Mutating a nanobody against a DUF4440 protein

The target is a DUF4440 domain-containing protein from a Verrucomicrobiota bacterium, and the sequence used here may be just one domain of it. The nanobody's site takes in a helical stretch, a strand and nearby loops. Every structure and outcome below is a computed prediction, with no binding measurements behind it.

Target sequence: MTHSLQLRFAITLVVFAISPLSRGADSTMQANDEKPIRALIAAMSEAFAKLDAHAFSIVFHEDADFTNVWGMTAHGRKAIEEFHRPLLEGDGSGPIPSFKHAELKVMDTRIRFLRPDVASVDATWTQTGAVQNGHDMGVRKGLLMLIATKQGDDWGIAVMHNMDLPVTK

Starting nanobody: EVQLVESGGGLVQAGGSLRLSCVASGIDFEDDAGAWYRQPPGNERDWVATIWFNRLYYADSVKGRFTVSRDNAKNTLYLQMNSLEPEDTATYYCWDDRNKIWGQGTLVTVSS

Computed backbone of the complex, before any changes:
């Protein structure tokens, strides 16, 4: 007798039921603690609040990729740091936005372990107080998706993509 | 030791073109936000163009006429200036955002 949940054809040919296939999901829940993944997300938010591009970058693995809402991709931890530095240090008087006085909130975090050492994360975010060209950018909303991987005992972000969402009104 | 050096300025007729170069030494431009500013005679320094990774930004007064670019292999920031007007007469400065440094400037004079 197998654990697999199965579908039989109308022609049902075979002598016996087959086993269920759901064991992977249960093992994933048993083996995996969401705390390290939520800690990565919290560390990102904290780095933004402290205006610390270096602290933001170390949440990522050394060879990670980050893609923003405009499809700009930073390859590697060093590039991820340099990409975020003008956002966190600038005053927003020029064309590069400033998040110096912005408030970012990450919400609705959903974590899925694809394997014991690989997790996907989907979350929404809202931001207020960003400035570009000397003007308040208003309320911004978006979706983030990231893949976290475990290397040894350490979780880190391997890939992150952001996407703008329309402000519903 | 750490410096930006602009070149390519000069006298040009209205409607002409120039390409400015900004060579960095003692630092690596790659990934830095880089910018061009200009200071017309007797006026304040005005923003012209910015390059940030693969994003290009331009002041309205130069949009469609000027192009900013970068060659990481040569550690050089460029400003291609086409359809020059007398109002473009200024000393042009290169800016590196990460190190917060200016170049010494290169003079562009556009005659009618």
């Amino acid at each position: 007798m197998t654990h697999s949940l199965q579908l039989r054809f109308a022609i049902t040919l075979v002598v016996f039921a087959i086993s269920p296939l759901s064991r992977g999901a249960d093992s994933t829940m048993q083996a995996n603690d969401e705390k390290p993944i939520r800690a990565l997300i919290a560390a990102m938010s904290e780095a933004f609040a402290k205006l610390d591009a270096h602290a933001f970058s170390i949440v990522f693995h050394e060879d990670a990729d980050f893609t923003n809402v405009w499809g700009m991709t930073a390859h590697g931890r060093k590039a991820i740091e340099e990409f975020h530095r003008p956002l966190l240090e600038g005053d927003g008087s020029g064309p590069i936005p400033s998040f110096k006085h912005a408030e970012l909130k990450v919400m609705d975090t959903r974590i899925r372990f694809l394997r014991p050492d690989v997790a996907s994360v989907d979350a929404t975010w809202t931001q207020t107080g960003a400035v570009q060209n000397g003007h308040d950018m208003g309320v911004r909303k978006g979706l983030l998706m990231l893949i976290a991987t475990k290397q040894g005992d350490d979780w880190g972000i391997a890939v992150m993509h952001n996407m703008d969402l329309p402000v519903t009104k | 030791e750490v410096q930006l050096v602009e070149s390519g300025g000069g006298l040009v007729q209205a409607g002409g073109s120039l390409r400015l170069s900004c060579v960095a030494s003692g630092i690596d431009f790659e990934d830095d936000a880089g910018a061009w500013y200009r200071q017309p005679p007797g006026n304040e320094r005005d923003w012209v163009a910015t390059i940030w990774f693969n994003r290009l930004y331009y002041a309205d007064s130069v949009k469609g006429r000027f192009t900013v670019s970068r060659d990481n292999a040569k550690n050089t920031l460029y400003l291609q200036m086409n359809s020059l007007e007398p109002e473009d007469t200024a000393t042009y400065y290169c800016w590196d955002d990460r190190n917060k440094i200016w170049g010494q400037g290169t003079l562009v004079t556009v005659s009618s």

On the target, the helical part of the site runs from Lys78 to Leu87, the strand supplies Met72, Thr73 and Ala74, and the loops supply Trp70, Pro95, Ile96 and Pro97. All mutations are in the nanobody. Each trial is built on and compared with the best design so far, called the reference.

1. What does Asp31Leu do in CDR1, where the aspartate rests against target Ala79 and Glu82? Predicted affinity is about the same, so the starting design remains the reference. Leucine keeps both contacts and reaches target Lys78, apparently to little effect.

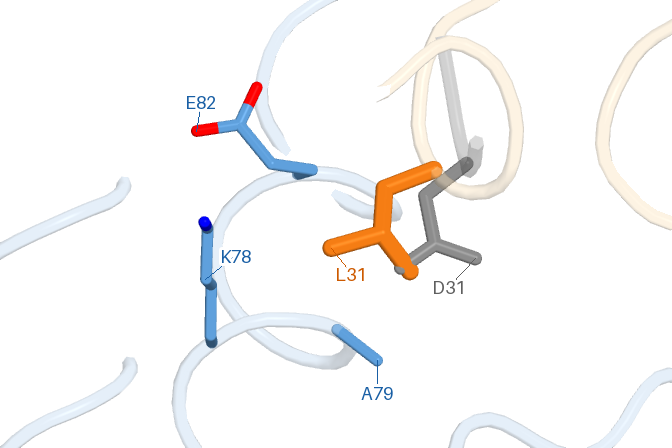
Asp31Leu with target Lys78, Ala79 and Glu82, showing the old side chain in gray, the new one in orange and target residues in blue. In every panel, a dashed line is a polar contact in that particular model; the text counts only contacts that most of the models share.

2. Phe53 in CDR2 lies against target Ala74, Ala79 and Phe83, so how does Phe53Lys fare? Predicted affinity is far lower, and the nanobody cannot be placed reliably. A charged amine is probably a poor match for this nonpolar patch.

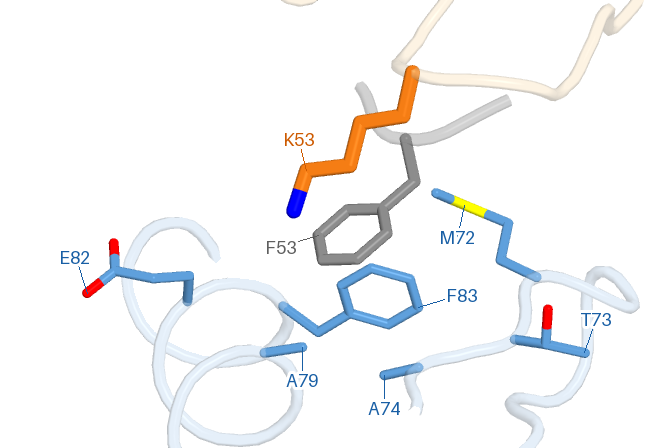
Phe53Lys among target residues including Ala74, Ala79 and Phe83.

3. What follows from Ala33Val, at a CDR1 alanine that only grazes target Ile96? The mutation is predicted to stabilize the complex and enters the reference. Valine meets target Pro86 and Ile96, and its extra methyl groups likely fill spare room there. Elsewhere, binder Phe53 gains target Met72, while binder Thr50 eases away from target Pro95 and Ile96, and binder Arg98 from target Arg85.

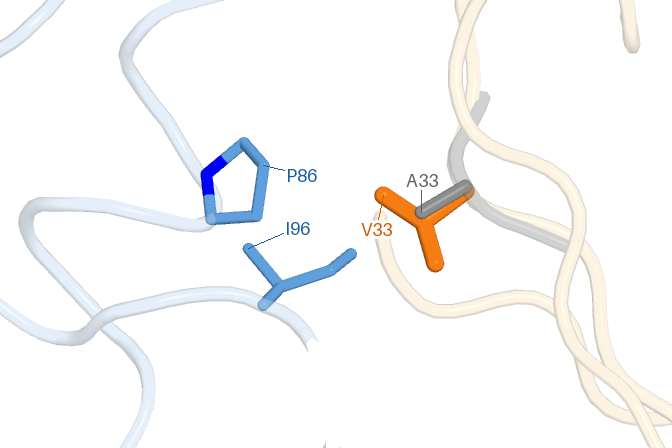
Ala33Val beside target Pro86 and Ile96.

4. How does the complex respond to Arg55Pro, which replaces a CDR2 arginine lying along target Trp70 and Met72? Predicted affinity is much lower, and no dependable pose emerges. Proline lacks arginine's reach and restricts the backbone, so it may both remove packing and distort the loop.

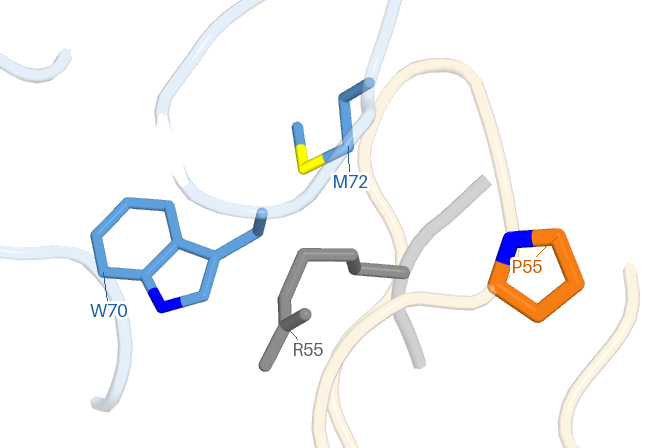
Arg55Pro beside target Trp70 and Met72.

5. What about Asp31His + Val33Ile + Asn54Lys? In the reference, Asp31 touches target Ala79, Val33 meets target Pro86 and Ile96, and Asn54 in CDR2 brushes target Met72. The combination is predicted to destabilize the complex greatly. With no trustworthy pose to inspect, the loss cannot be traced to any one mutation.

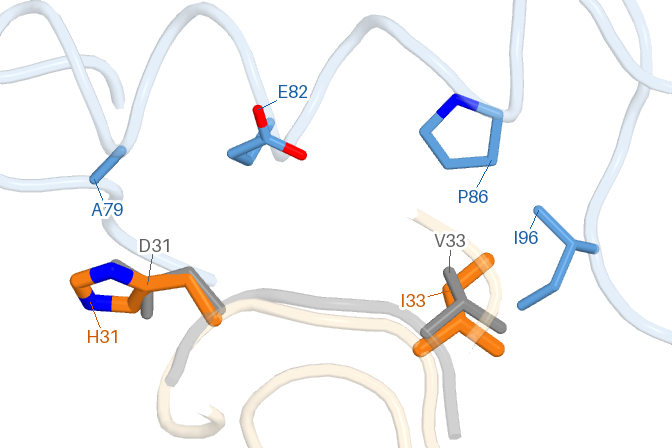
Val33Ile and Asp31His with target Ala79, Glu82, Pro86 and Ile96.

6. What happens to CDR2 with Phe53His + Arg55Trp + Tyr57Met? Phe53 contacts target Met72, Ala74, Ala79 and Phe83, Arg55 covers target Trp70 and Met72, and Tyr57 leans on target Pro95. Predicted affinity is lower. The nanobody sits differently, with His53 only skimming target Glu82, Trp55 on target Met72 and Phe83, and Met57 on target Trp70 and Met72. The new packing seems not to make up for the old, though the mutations' separate shares are unknown.

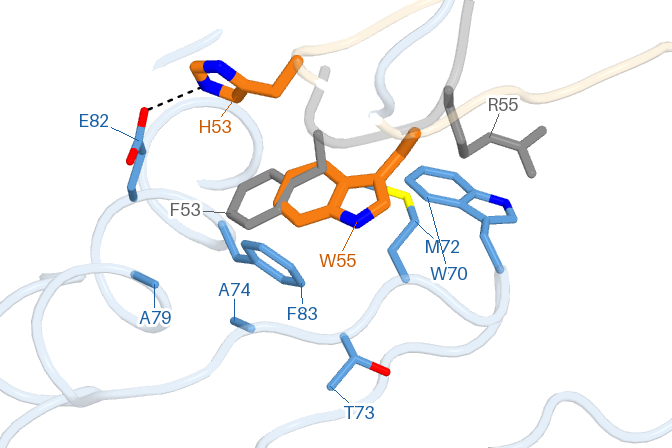
Phe53His and Arg55Trp with target residues including Trp70, Met72, Glu82 and Phe83.

7. How does Asp31Tyr + Trp52Phe + Phe53Tyr compare with the reference? Trp52 in CDR2 spans target Trp70, Met72, Phe83, Pro86, Leu87 and Ile96, while Asp31 touches target Ala79 and Phe53 occupies its nonpolar patch. The result is far lower predicted affinity and an uncertain placement. Keeping positions 52 and 53 aromatic does not protect this combination, although any of the three mutations could be responsible.

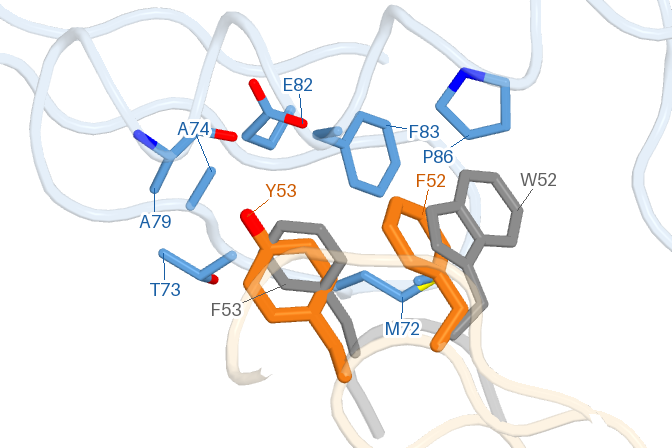
Trp52Phe and Phe53Tyr, laid onto the reference pose, with target residues including Met72, Ala79, Phe83 and Pro86.

8. Asp32 in CDR1 sits near the like charge of target Glu82, so what does Asp32Val bring? Predicted affinity is essentially unchanged, and the reference keeps aspartate. Valine makes only glancing contact with Glu82, and binder Arg98 regains its packing against target Arg85. The repulsion may be weak to begin with, perhaps because water screens it.

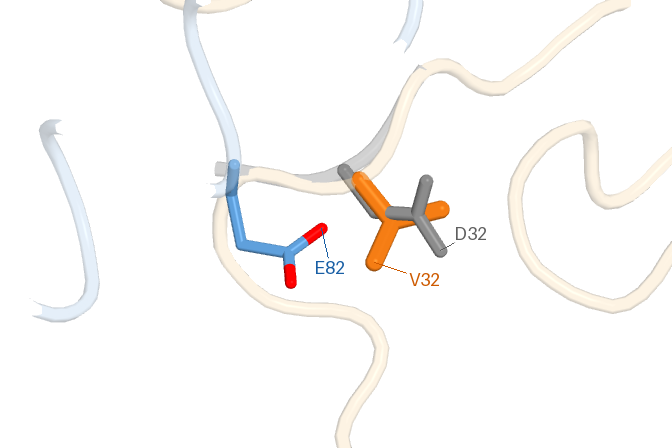
Asp32Val beside target Glu82.

9. What is the effect of Asp31Ser + Val33Ile + Phe53Tyr? The outgoing residues touch, respectively, target Ala79, target Pro86 and Ile96, and the patch around target Phe83. Predicted affinity is much lower, with no reliable pose. Val33Ile and Phe53Tyr each recur from an earlier poor combination, which suggests crowding or an awkwardly buried hydroxyl, but neither is tested alone.

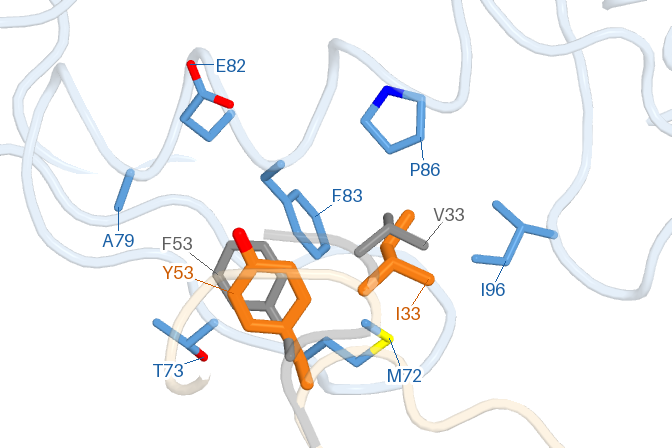
Phe53Tyr and Val33Ile with target residues including Ala79, Phe83, Pro86 and Ile96.

10. What does Trp52Leu do, given that the tryptophan reaches from target Trp70 and Met72 to Phe83, Pro86, Leu87 and Ile96? It is predicted to destabilize the complex severely, and the modelled placement becomes unreliable. Leucine is hydrophobic too, but probably too small to bridge strand, helix and loops as the indole ring does.

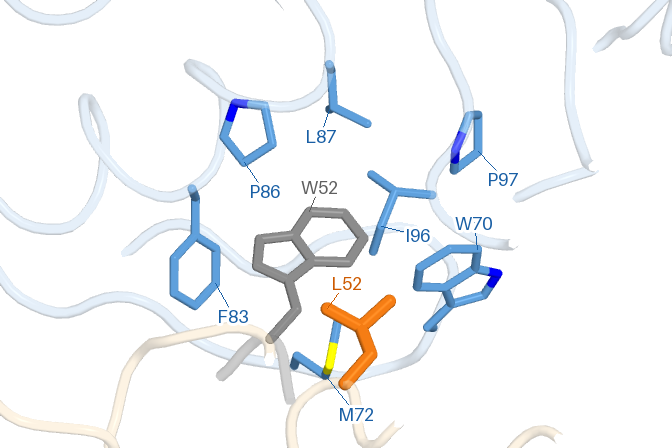
Trp52Leu among target Trp70, Met72, Phe83, Pro86, Leu87, Ile96 and Pro97.

11. How does Phe53Leu alter the fit against target Met72, Ala74, Ala79 and Phe83? Predicted affinity is far lower, and no convincing pose is found. Nonpolar character alone seems insufficient here, so the size and flat shape of the phenyl ring probably matter.

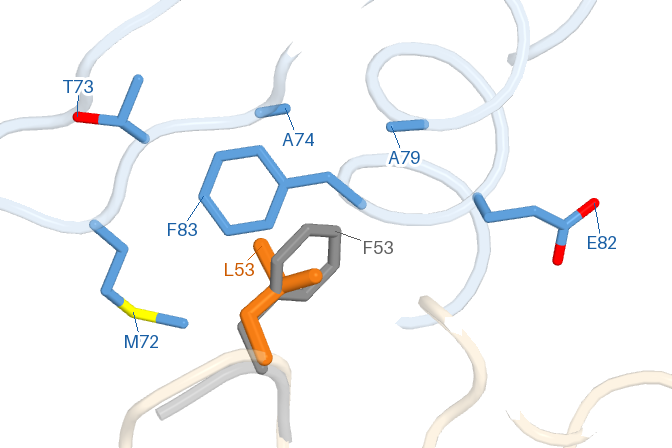
Phe53Leu with target residues including Met72, Ala74, Ala79 and Phe83.

12. Asn54 makes only slight contact with target Met72, so what comes of Asn54Gln? Predicted affinity is higher, and Gln54 joins Val33 in the reference. Glutamine hydrogen-bonds to both the backbone and the side chain of target Thr73, likely because an extra methylene brings its amide within reach. Binder Trp52 also gains a hydrogen bond to the backbone of target Phe83. Binder Asp31 and Phe53 now press against target Glu82, and Phe53 leaves target Met72.

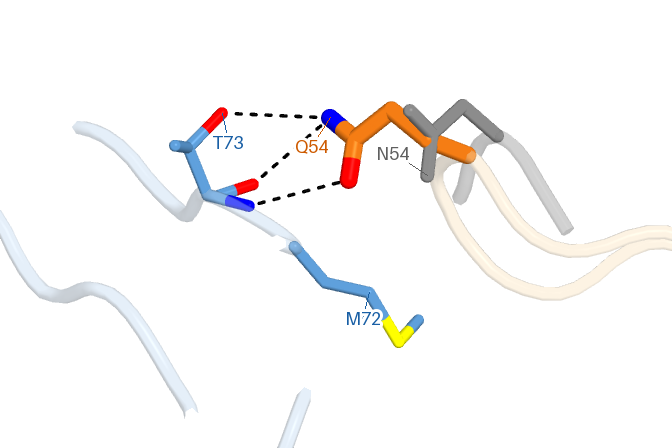
Asn54Gln beside target Met72 and Thr73.

13. Where does Asp32Gly + Thr50Met + Phe53Leu lead? Asp32 is near target Glu82, Thr50 in CDR2 lightly touches target Pro95 and Ile96, and Phe53 meets target Ala74, Ala79, Glu82 and Phe83. The set is predicted to destabilize the complex greatly. Gly32 has no persistent contact, Met50 settles on target Pro95 and Ile96, and Leu53 reaches only target Met72 and Phe83. Given trial 11, Phe53Leu is the likeliest cause.

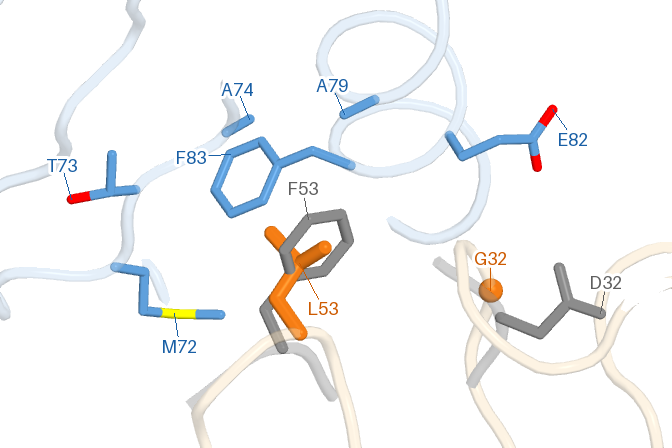
Phe53Leu and Asp32Gly with target residues including Met72, Ala74, Ala79, Glu82 and Phe83.

14. What results from Asp31Leu + Tyr57Phe + Asn99His? Asp31 touches target Ala79 and Glu82, Tyr57 rests on target Pro95, and Asn99 in CDR3 has no lasting target contact. Predicted affinity is higher, and all three mutations pass into the reference. Leu31 adds target Lys78, Phe57 adds target Trp70, His99 stays uninvolved, and binder Gln54 gains packing against target Thr73. Losing the hydroxyl at 57 may suit the nonpolar loops, and Asp31Leu made little difference in trial 1, but no variant isolates the source of this gain.

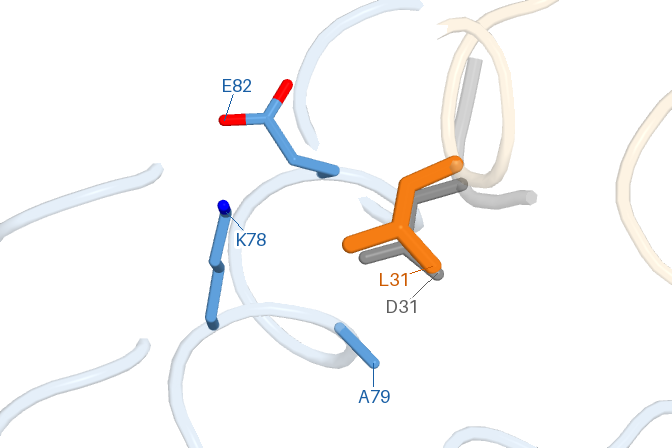
Asp31Leu with target Lys78, Ala79 and Glu82.

15. How does Phe53Trp fare where the phenyl ring meets target Ala74, Ala79, Glu82 and Phe83? Predicted affinity is much lower. Tryptophan trades target Glu82 for Met72, binder Trp52 loses its hydrogen bond to target Phe83, and binder Gln54 loses its packing against target Thr73. The larger ring probably pushes its neighbors out of position.

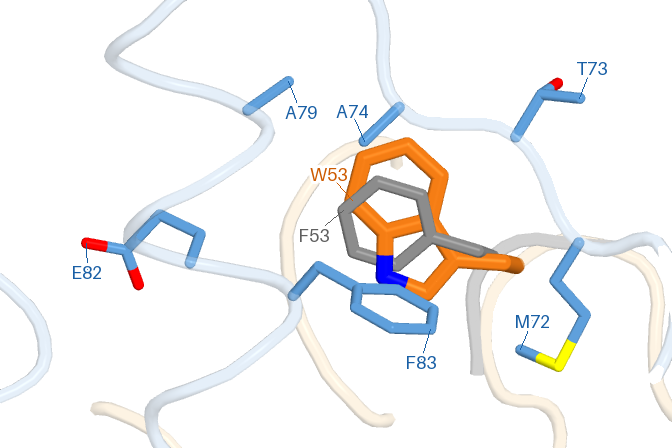
Phe53Trp with target residues including Met72, Thr73, Ala74, Ala79 and Phe83.

16. What does Arg55Phe do at the arginine's contact with target Trp70 and Met72? It is predicted to destabilize the complex strongly. Phenylalanine keeps both partners and adds target Phe83, but the rest of CDR2 shifts: Trp52 loses target Met72, Phe53 trades target Ala74 for Met72, and Gln54 loses its hydrogen bond to the backbone of target Thr73. A rigid ring may intrude where a flexible chain fits.

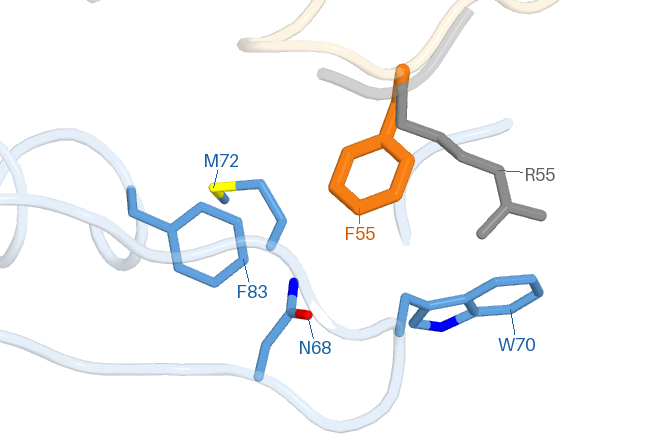
Arg55Phe with target Asn68, Trp70, Met72 and Phe83.

The best design overall is that of trial 14, carrying Asp31Leu + Ala33Val + Asn54Gln + Tyr57Phe + Asn99His. Its predicted affinity is far higher than the starting nanobody's, and its interface is modelled with confidence.

Final nanobody: EVQLVESGGGLVQAGGSLRLSCVASGIDFELDVGAWYRQPPGNERDWVATIWFQRLFYADSVKGRFTVSRDNAKNTLYLQMNSLEPEDTATYYCWDDRHKIWGQGTLVTVSS

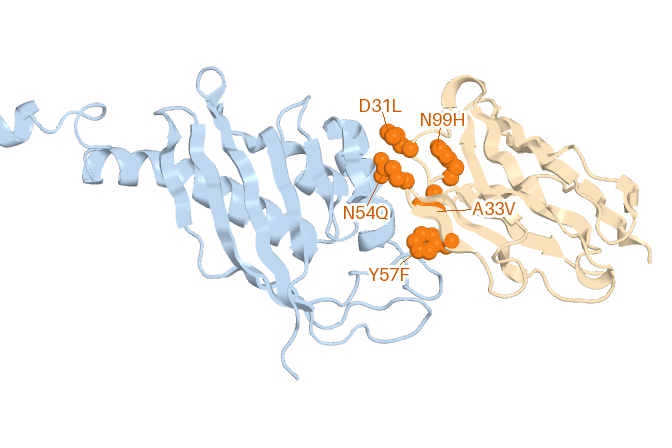
The whole final complex, with the target in pale blue, the nanobody in pale orange and side chains that differ from the start as orange spheres.

Against this target, the predictions favor an interface carried by the binder's CDR2. They favor a broad tryptophan at 52 to bridge the nonpolar surface, phenylalanine at 53 against target Ala74, Ala79 and Phe83, glutamine at 54 to hydrogen-bond with target Thr73, and a long, flexible arginine at 55 along target Trp70 and Met72. In CDR1, valine at 33 suits target Pro86 and Ile96. Binder Leu31, Phe57 and His99 are supported only as a group. Binder Trp47, on target Pro95, and binder Arg98, in a salt bridge with target Glu82, remain untested.

The predictions argue against leucine at binder position 52, lysine, leucine or tryptophan at 53, and proline or phenylalanine at 55. Isoleucine at 33 and tyrosine at 53 are suspect, though only from combinations. Overall, they favor preserving the aromatic core and modestly extending nearby side chains that fall just short of the target.